Mutations in a minibinder against a winged helix-turn-helix regulator

The target was a bacterial winged helix-turn-helix transcriptional regulator.

Target sequence: MDQLLQRFTALAHRNRLEIIRLLLQANYCVQALAHRLEISQGAVSQHLKILREAGLVRGEKRGYQTHYQVEREVVAEIAQALTAMIADSPDKCHGCCERHQSSPAE

Starting binder sequence: GVRELFEDLPNADFLDLIDEYVKEKGNPEAIKVVNYYNNKFFFLNQFFEDLEDEGEGEDEEELEEMYKILFKALKEELLDELDEILA

The two are predicted to dock like this:
């Protein structure tokens, strides 16, 4: 539960969604992302920290710079979790609820 | 002041919005100060990312607490300077 909430929270931001979209197309460093997003390197690095902590991206050092890529399996796990949520059915009523006792149907 | 607008924001929202705020005001000194601190925030994040990568997960809570203290200190310095410039 806490991990899933962290993953959703990490994705629930305009800049972080765009970072994910860009990183799915190519590996970028902070400077390249900042240029593409037209925000500061400080802001990009903070968004990347949030995405990294949620397990959605990982970094790889290449000299001075770290290049980032999306953890595609983690994104797939989020999609699977959402699918599982909509498959659950709260069809049980345990008696004391007037709404459920009089009309448990359809 | 400037501090009241930003002091309670999550870190990422603060960094997103403070840059836009000073650009909208059009104050060259404020823009230079924000740019200077954005570099510090970038290097702070890189420093702690490197420490986390070199460790094997040991002391992660301690590192995160140190990070929060340092981030807050830089944020307070930035907001102090902006309150003086834009007062």

All structures and binding effects described here were computed rather than measured.

Step 1 made p.Ala73Gln in binder helix 4, where alanine had no lasting contact with the target. Predicted engagement of the target intensified, and the variant became the incumbent, the design on which further mutations were made. Gln73 had no lasting contact either, so the contacts did not explain the gain.

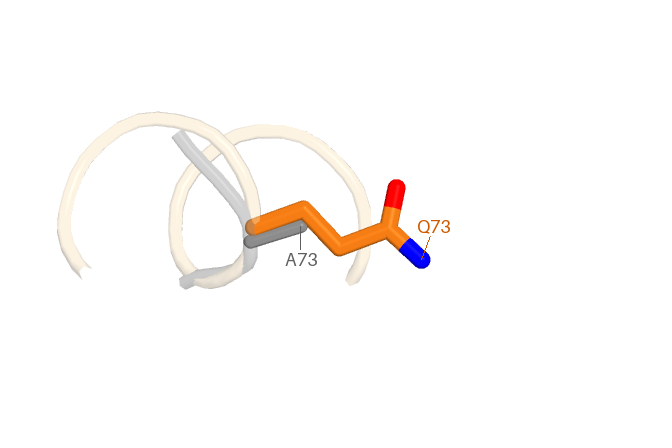
Close-up of p.Ala73Gln, with the old side chain gray and the new one orange; target residues, blue when shown, are too distant to appear. The close-ups each come from a single predicted structure, whose polar contacts are dashed; the description keeps to bonds found in a majority of the models.

Step 2 combined p.Asn38Tyr and p.Asn45Asp in helix 3. The asparagines had hydrogen-bonded to target Ser40 and Ser45, respectively. Severe impairment of predicted binding followed, and the incumbent stayed. The variant could not be placed reliably on the target. Either the bulky ring or the added charge may have disturbed these close polar contacts.

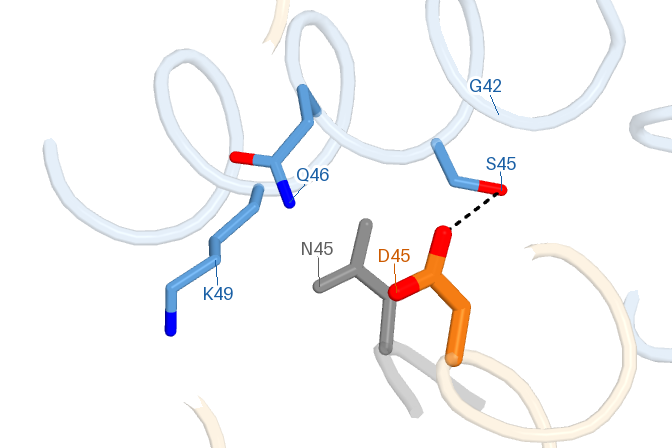
The p.Asn45Asp site with target Gly42, Ser45, Gln46 and Lys49.

Step 3 introduced p.Ala12Thr in helix 2, where alanine rested against target Gln46. The mutation was predicted to make binding worse and was dropped. Thr12 touched target Gln46, His47 and Ile50, while binder Glu52 came near the like-charged target Glu53. The branched side chain may have crowded a spot better suited to a methyl group.

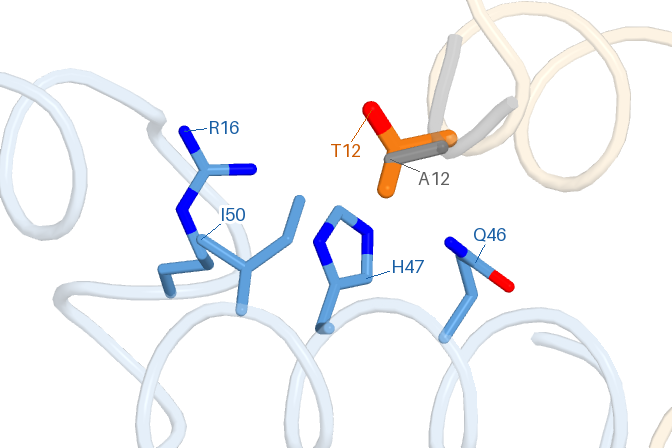
The p.Ala12Thr site with target Arg16, Gln46, His47 and Ile50.

Step 4 paired p.Asp16Phe in helix 2 with p.Glu64Leu in helix 4. Asp16 had hydrogen-bonded to target His13, Asn15 and His47, and Glu64 had formed a salt bridge with target Lys49. In the model, the pair left the design far worse at binding, and it was discarded. No dependable bound arrangement emerged. Neither hydrophobic replacement could supply those polar interactions, a plausible cause.

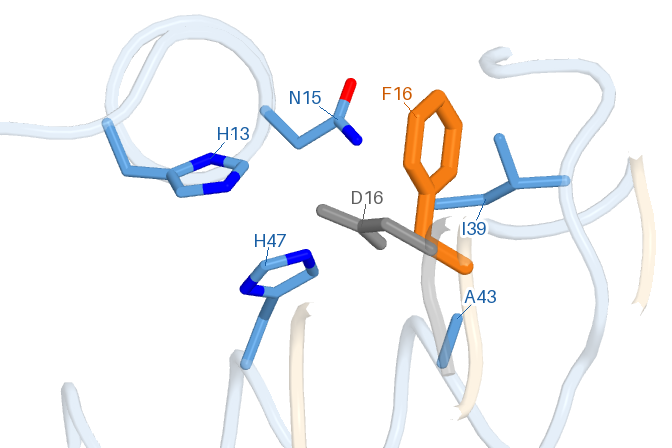
The p.Asp16Phe site with target His13, Asn15, Ile39, Ala43 and His47.

Step 5 joined p.Asp16Glu, at the same polar cluster, with p.Glu49His in helix 3. Glu49 had made a salt bridge to target Arg52 and a hydrogen bond to target Tyr68. Binding was expected to decrease relative to the incumbent, which remained. Glu16 kept the bonds to target Asn15 and His47 and reached Ile39, but lost His13. His49 lay against target Arg52 and Gly59 without glutamate's polar bonds. That loss may have mattered, although the mutations were not separated.

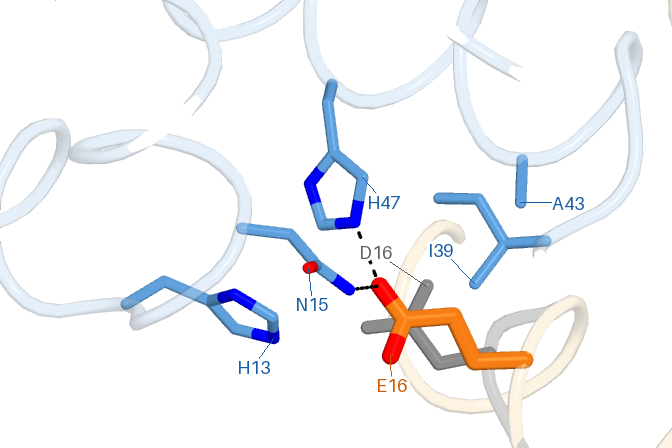
The p.Asp16Glu site with target His13, Asn15, Ile39, Ala43 and His47.

Step 6 made p.Glu58Lys at a binder loop position with no persistent target contact. Computed binding was on par with the incumbent's, and the mutation was not kept. Binder Ala12 gained contact with target His47, but Lys58 found no partner, probably why reversing the charge mattered little.

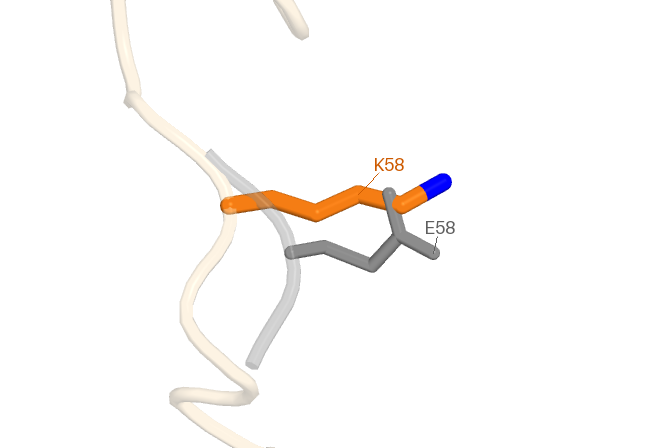
The p.Glu58Lys site, with no target residue near enough to draw.

Step 7 tried p.Glu64Gln, replacing a glutamate that paired with target Lys49 but also sat near target Glu53. Modelled engagement persisted essentially unchanged, so the incumbent stood. Gln64 only grazed target Glu53, which binder Glu52 now approached. Losing an attraction and a repulsion together may have roughly balanced out.

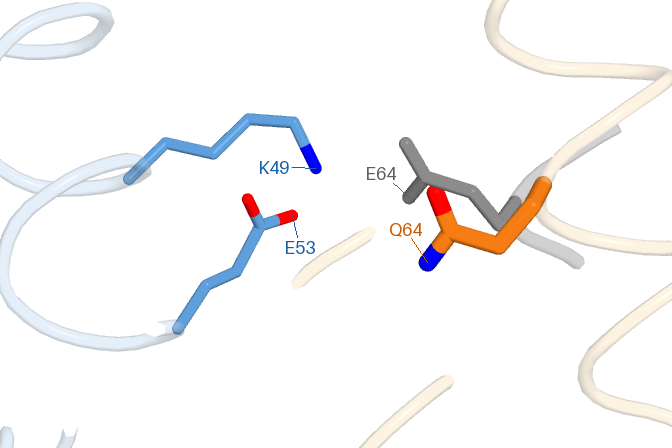
The p.Glu64Gln site with target Lys49 and Glu53.

Step 8 introduced p.Tyr67Glu in helix 4, where tyrosine hydrogen-bonded to target Gln46 and leaned on target Lys49. The predicted result was a large impairment of binding, and the variant was set aside. Its placement on the target was uncertain, suggesting that the ring provided support that glutamate could not replace in this sequence.

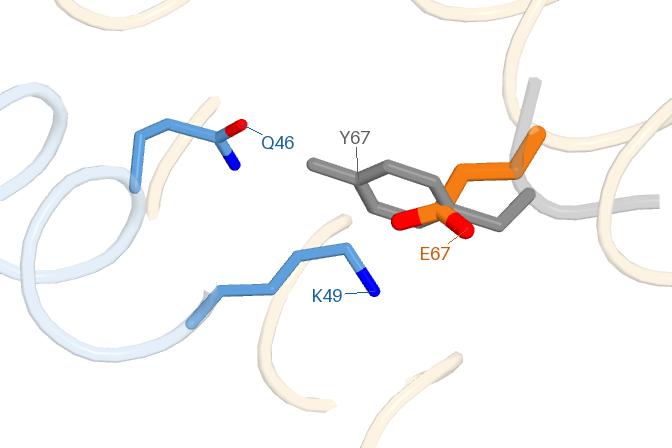
The p.Tyr67Glu site with target Gln46 and Lys49.

Step 9 made p.Phe41His in helix 3, where phenylalanine only brushed target Gly42 and Ser45. The design was computed to bind far worse, and Phe41 was retained. No reliable complex was obtained. Such light contacts hardly explained the loss; the hydrophobic ring may have helped hold the binder's own helices in position.

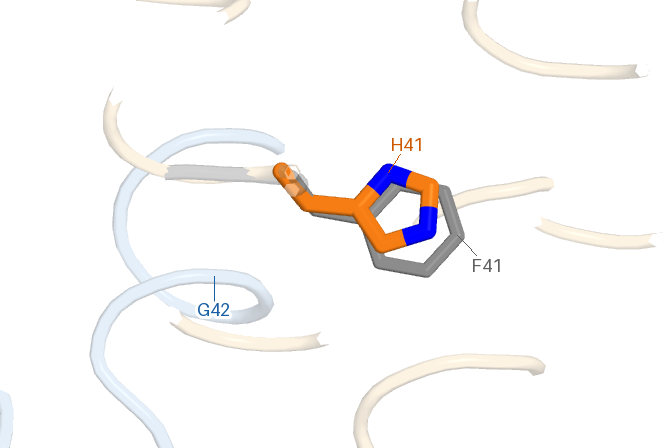
The p.Phe41His site with target Gly42.

Step 10 applied p.Glu52Asp in helix 3, shortening a salt-bridge partner of target Arg52. In the model this left the binder worse at binding, and it was not adopted. Asp52 kept the bridge, and binder Leu15 gained contact with target Gly42. The contacts gave no clear cause, though the shorter reach may have strained the pairing.

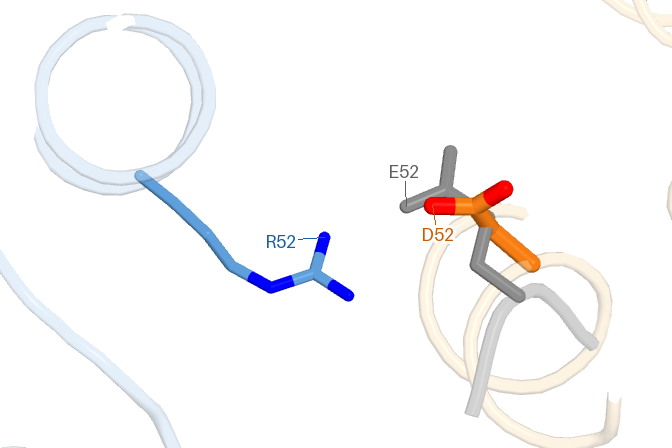
The p.Glu52Asp site with target Arg52.

Step 11 combined p.Ala12Val and p.Asn38Tyr, whose original residues touched target Gln46 and Ser40, respectively. Binding was expected to fall sharply relative to the incumbent, and both were dropped. The model settled on no trustworthy arrangement. Crowding would fit the earlier losses involving larger residues at these positions, but neither mutation was tested alone.

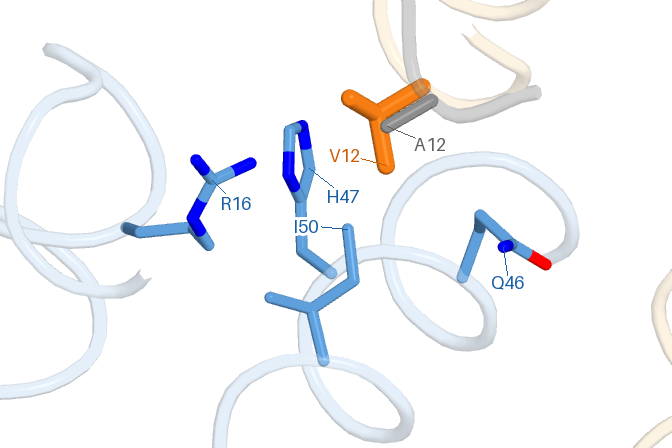
The p.Ala12Val site with target Arg16, Gln46, His47 and Ile50.

Step 12 brought together p.Asp16Glu and p.Tyr67Glu. Asp16 had bonded to target His13, Asn15 and His47, and Tyr67 had contacted target Gln46 and Lys49. Predicted binding was stronger than the incumbent's, and both mutations were carried forward.

Glu16 hydrogen-bonded to target Asn15 and His47 and lay against Ile39. Glu67 took over the salt bridge to target Lys49 from binder Glu64, despite lying near target Glu53. Binder Asn11 gained a hydrogen bond to target Gln46, binder Ala12 and Leu15 shifted their packing, and binder Asn45 lost its bond to target Ser45. Since p.Tyr67Glu alone had fared so poorly, the longer Glu16 may have allowed a seating in which Glu67 became useful.

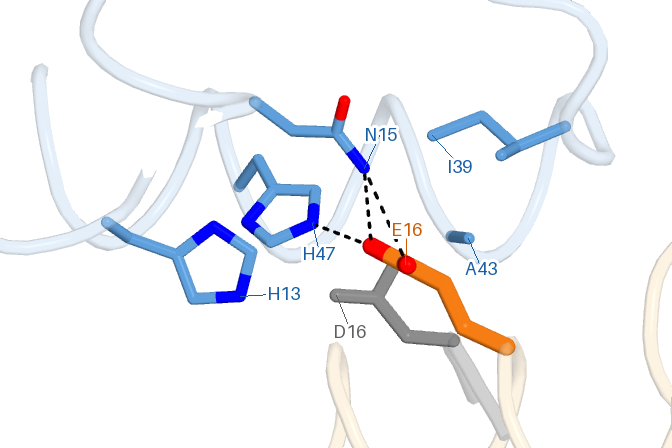
The p.Asp16Glu site with target His13, Asn15, Ile39, Ala43 and His47.

Step 13 made p.Lys32Arg in helix 3, where lysine had no stable target contact. Predicted engagement stayed about the same, and the incumbent was kept. Arginine preserved the charge and likewise found no partner, which probably accounted for the result.

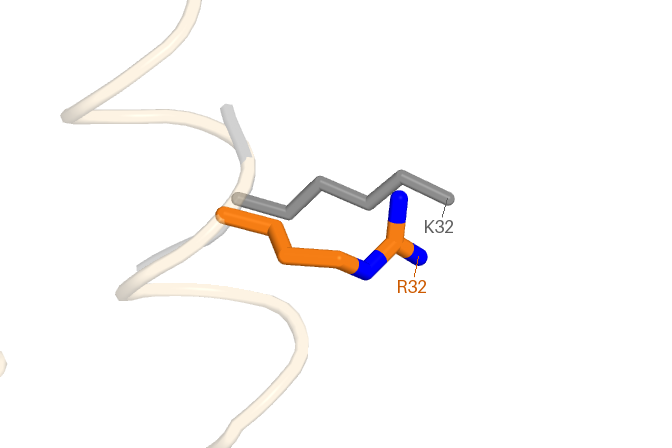
The p.Lys32Arg site, with no target residue near enough to draw.

Step 14 introduced p.Asn38Asp, where asparagine lay against target Ser40 and hydrogen-bonded to it. Enhancement of computed binding followed, making this the incumbent. Asp38 kept that bond and added one to the backbone of target Gly42. A compact carboxylate likely suited this spot because backbone amides at the start of a helix favor negatively charged acceptors.

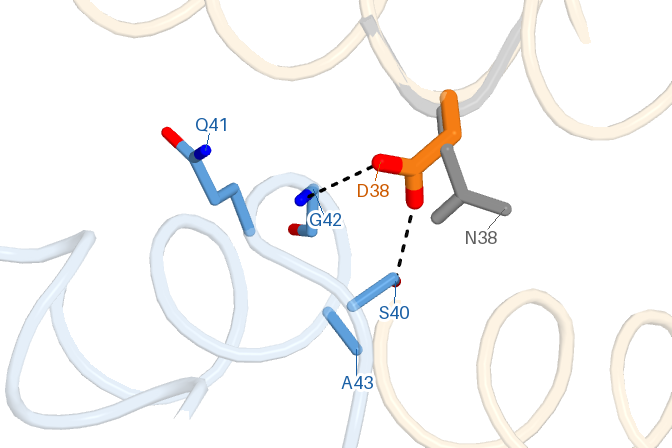
The p.Asn38Asp site with target Ser40, Gln41, Gly42 and Ala43.

Step 15 tried p.Asp13Gln in helix 2, where aspartate hydrogen-bonded to target His13. The mutation was predicted to worsen binding and was rejected. Gln13 scarcely reached the histidine, suggesting that the short, charged acceptor was the better partner.

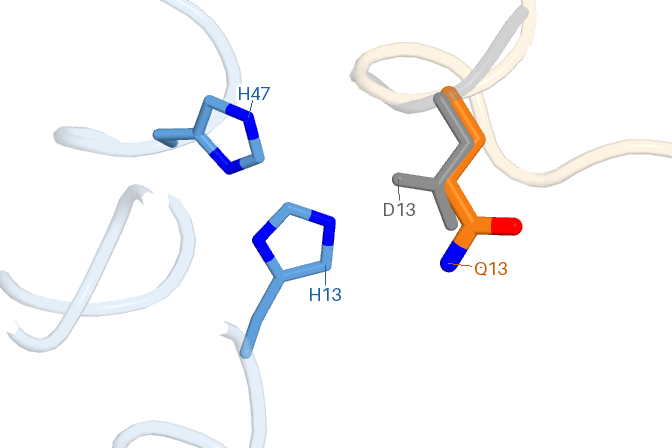
The p.Asp13Gln site with target His13 and His47.

Step 16 made p.Asn45Thr, at a residue that by then simply rested on target Ser45. In the model, the binder appeared no better or worse at binding, and Asn45 stayed. Thr45 touched target Ser45 and Lys49 and hydrogen-bonded to target Gln46, but the added contacts brought no evident benefit.

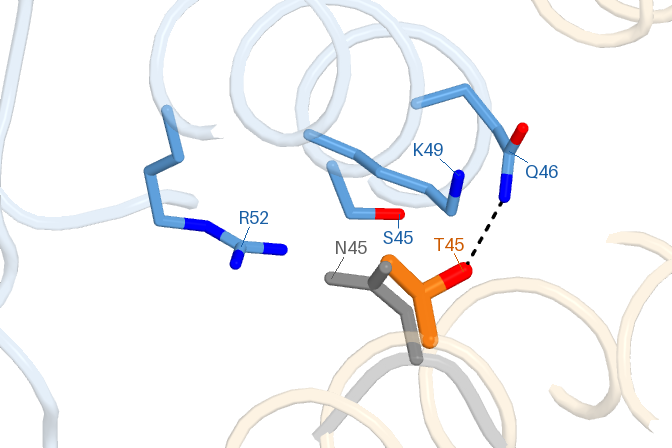
The p.Asn45Thr site with target Ser45, Gln46, Lys49 and Arg52.

Step 17 placed p.Ile69Glu in helix 4, where isoleucine made no sustained target contact. Binding was expected to stay level with the incumbent, which was retained. Glu69 also stayed off the interface, presumably leaving its charge with little to affect.

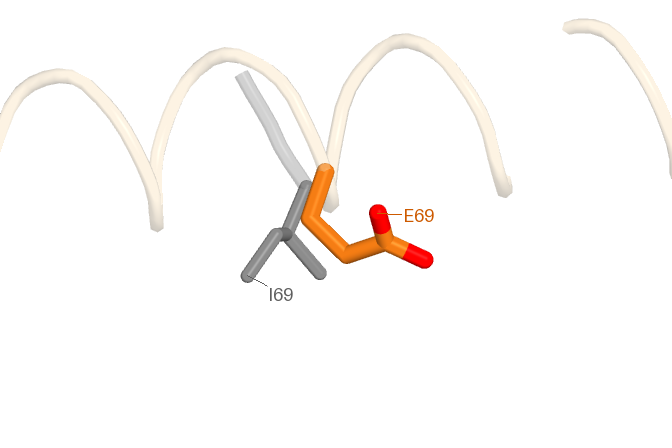
The p.Ile69Glu site, with no target residue near enough to draw.

Step 18 made p.Leu74Gly, at another helix 4 residue without a regular target partner. Modelled binding was on par with the incumbent's, and the mutation was left out. Gly74 had no partner either. Binder Glu16 gained packing against target His47, binder Phe41 lost packing against target Gln46, and binder Glu67 drew away from target Glu53, shifts that may have offset each other.

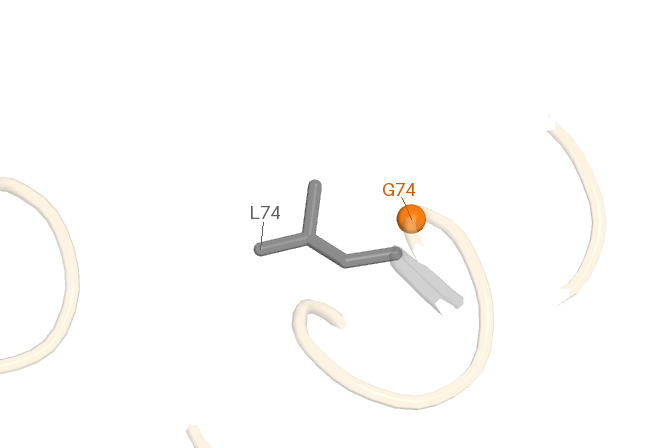
The p.Leu74Gly site, with no target residue near enough to draw.

Step 19 combined p.Glu49Asp with the reversion p.Glu67Tyr. Glu49 had engaged target Arg52 and Tyr68, and Glu67 had paired with target Lys49. Predicted engagement waned, and the incumbent held. Asp49 kept the bridge to target Arg52 but lost Tyr68. Tyr67 recovered its earlier contacts and binder Glu64 its salt bridge, while binder Asn11 lost its bond to target Gln46. Either the shorter acid or the rearrangement around tyrosine could have been responsible.

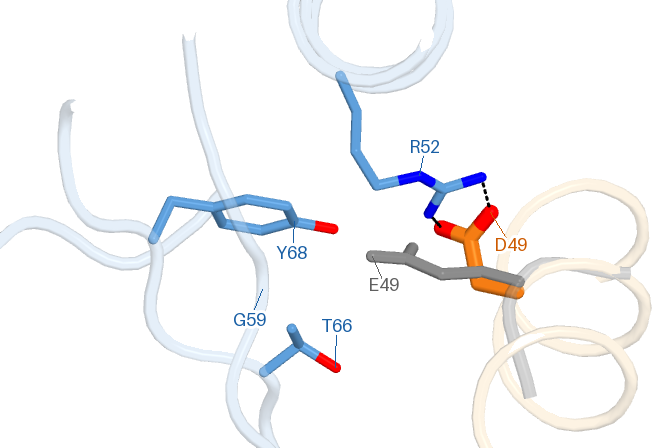
The p.Glu49Asp site with target Arg52, Gly59, Thr66 and Tyr68.

The best design was the incumbent from step 14, carrying p.Asp16Glu, p.Asn38Asp, p.Tyr67Glu and p.Ala73Gln. It was predicted to bind far better than the starting design, with a confidently modelled interface.

Final binder sequence: GVRELFEDLPNADFLELIDEYVKEKGNPEAIKVVNYYDNKFFFLNQFFEDLEDEGEGEDEEELEEMEKILFKQLKEELLDELDEILA

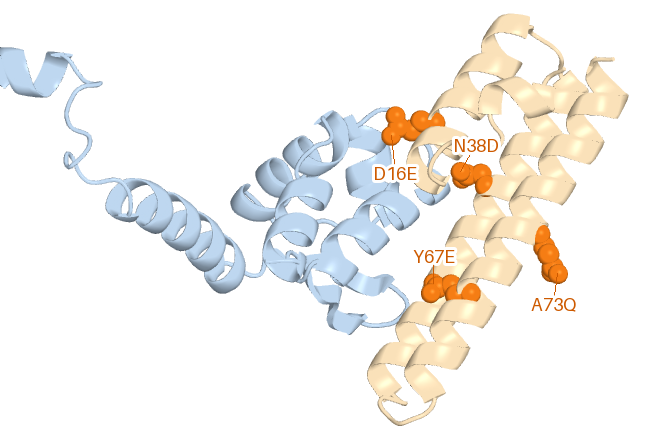
The whole final complex, with the target pale blue, the binder pale orange and side chains that differ from the start as orange spheres.

The predictions favored a binder with acidic side chains of suitable reach. In binder helix 2, these were Asp13 for target His13 and Glu16 for target Asn15 and His47. In helix 3, they were a compact Asp38 for target Ser40 and the Gly42 backbone, and the longer Glu49 and Glu52 for target Arg52, with Glu49 also reaching target Tyr68. In helix 4, Glu67 opposite target Lys49 was favored only alongside binder Glu16; with Asp16, tyrosine was much preferred.

The models also favored a small Ala12 and a hydrophobic Phe41 in the binder. Binder Asn11, Leu15, Phe42, Gln46, Asp50 and Phe71 made interface contacts but were never varied. Single mutations at binder positions 32, 45, 58, 64, 69 and 74 changed little, and the benefit of Gln73 remained unexplained. The predictions argued against enlarging binder residue 12, replacing Asp13 with glutamine or Phe41 with histidine, and shortening Glu52. Aromatic residues at binder positions 16 and 38 and replacements for Glu49 also looked unfavorable, though that evidence came only from paired mutations.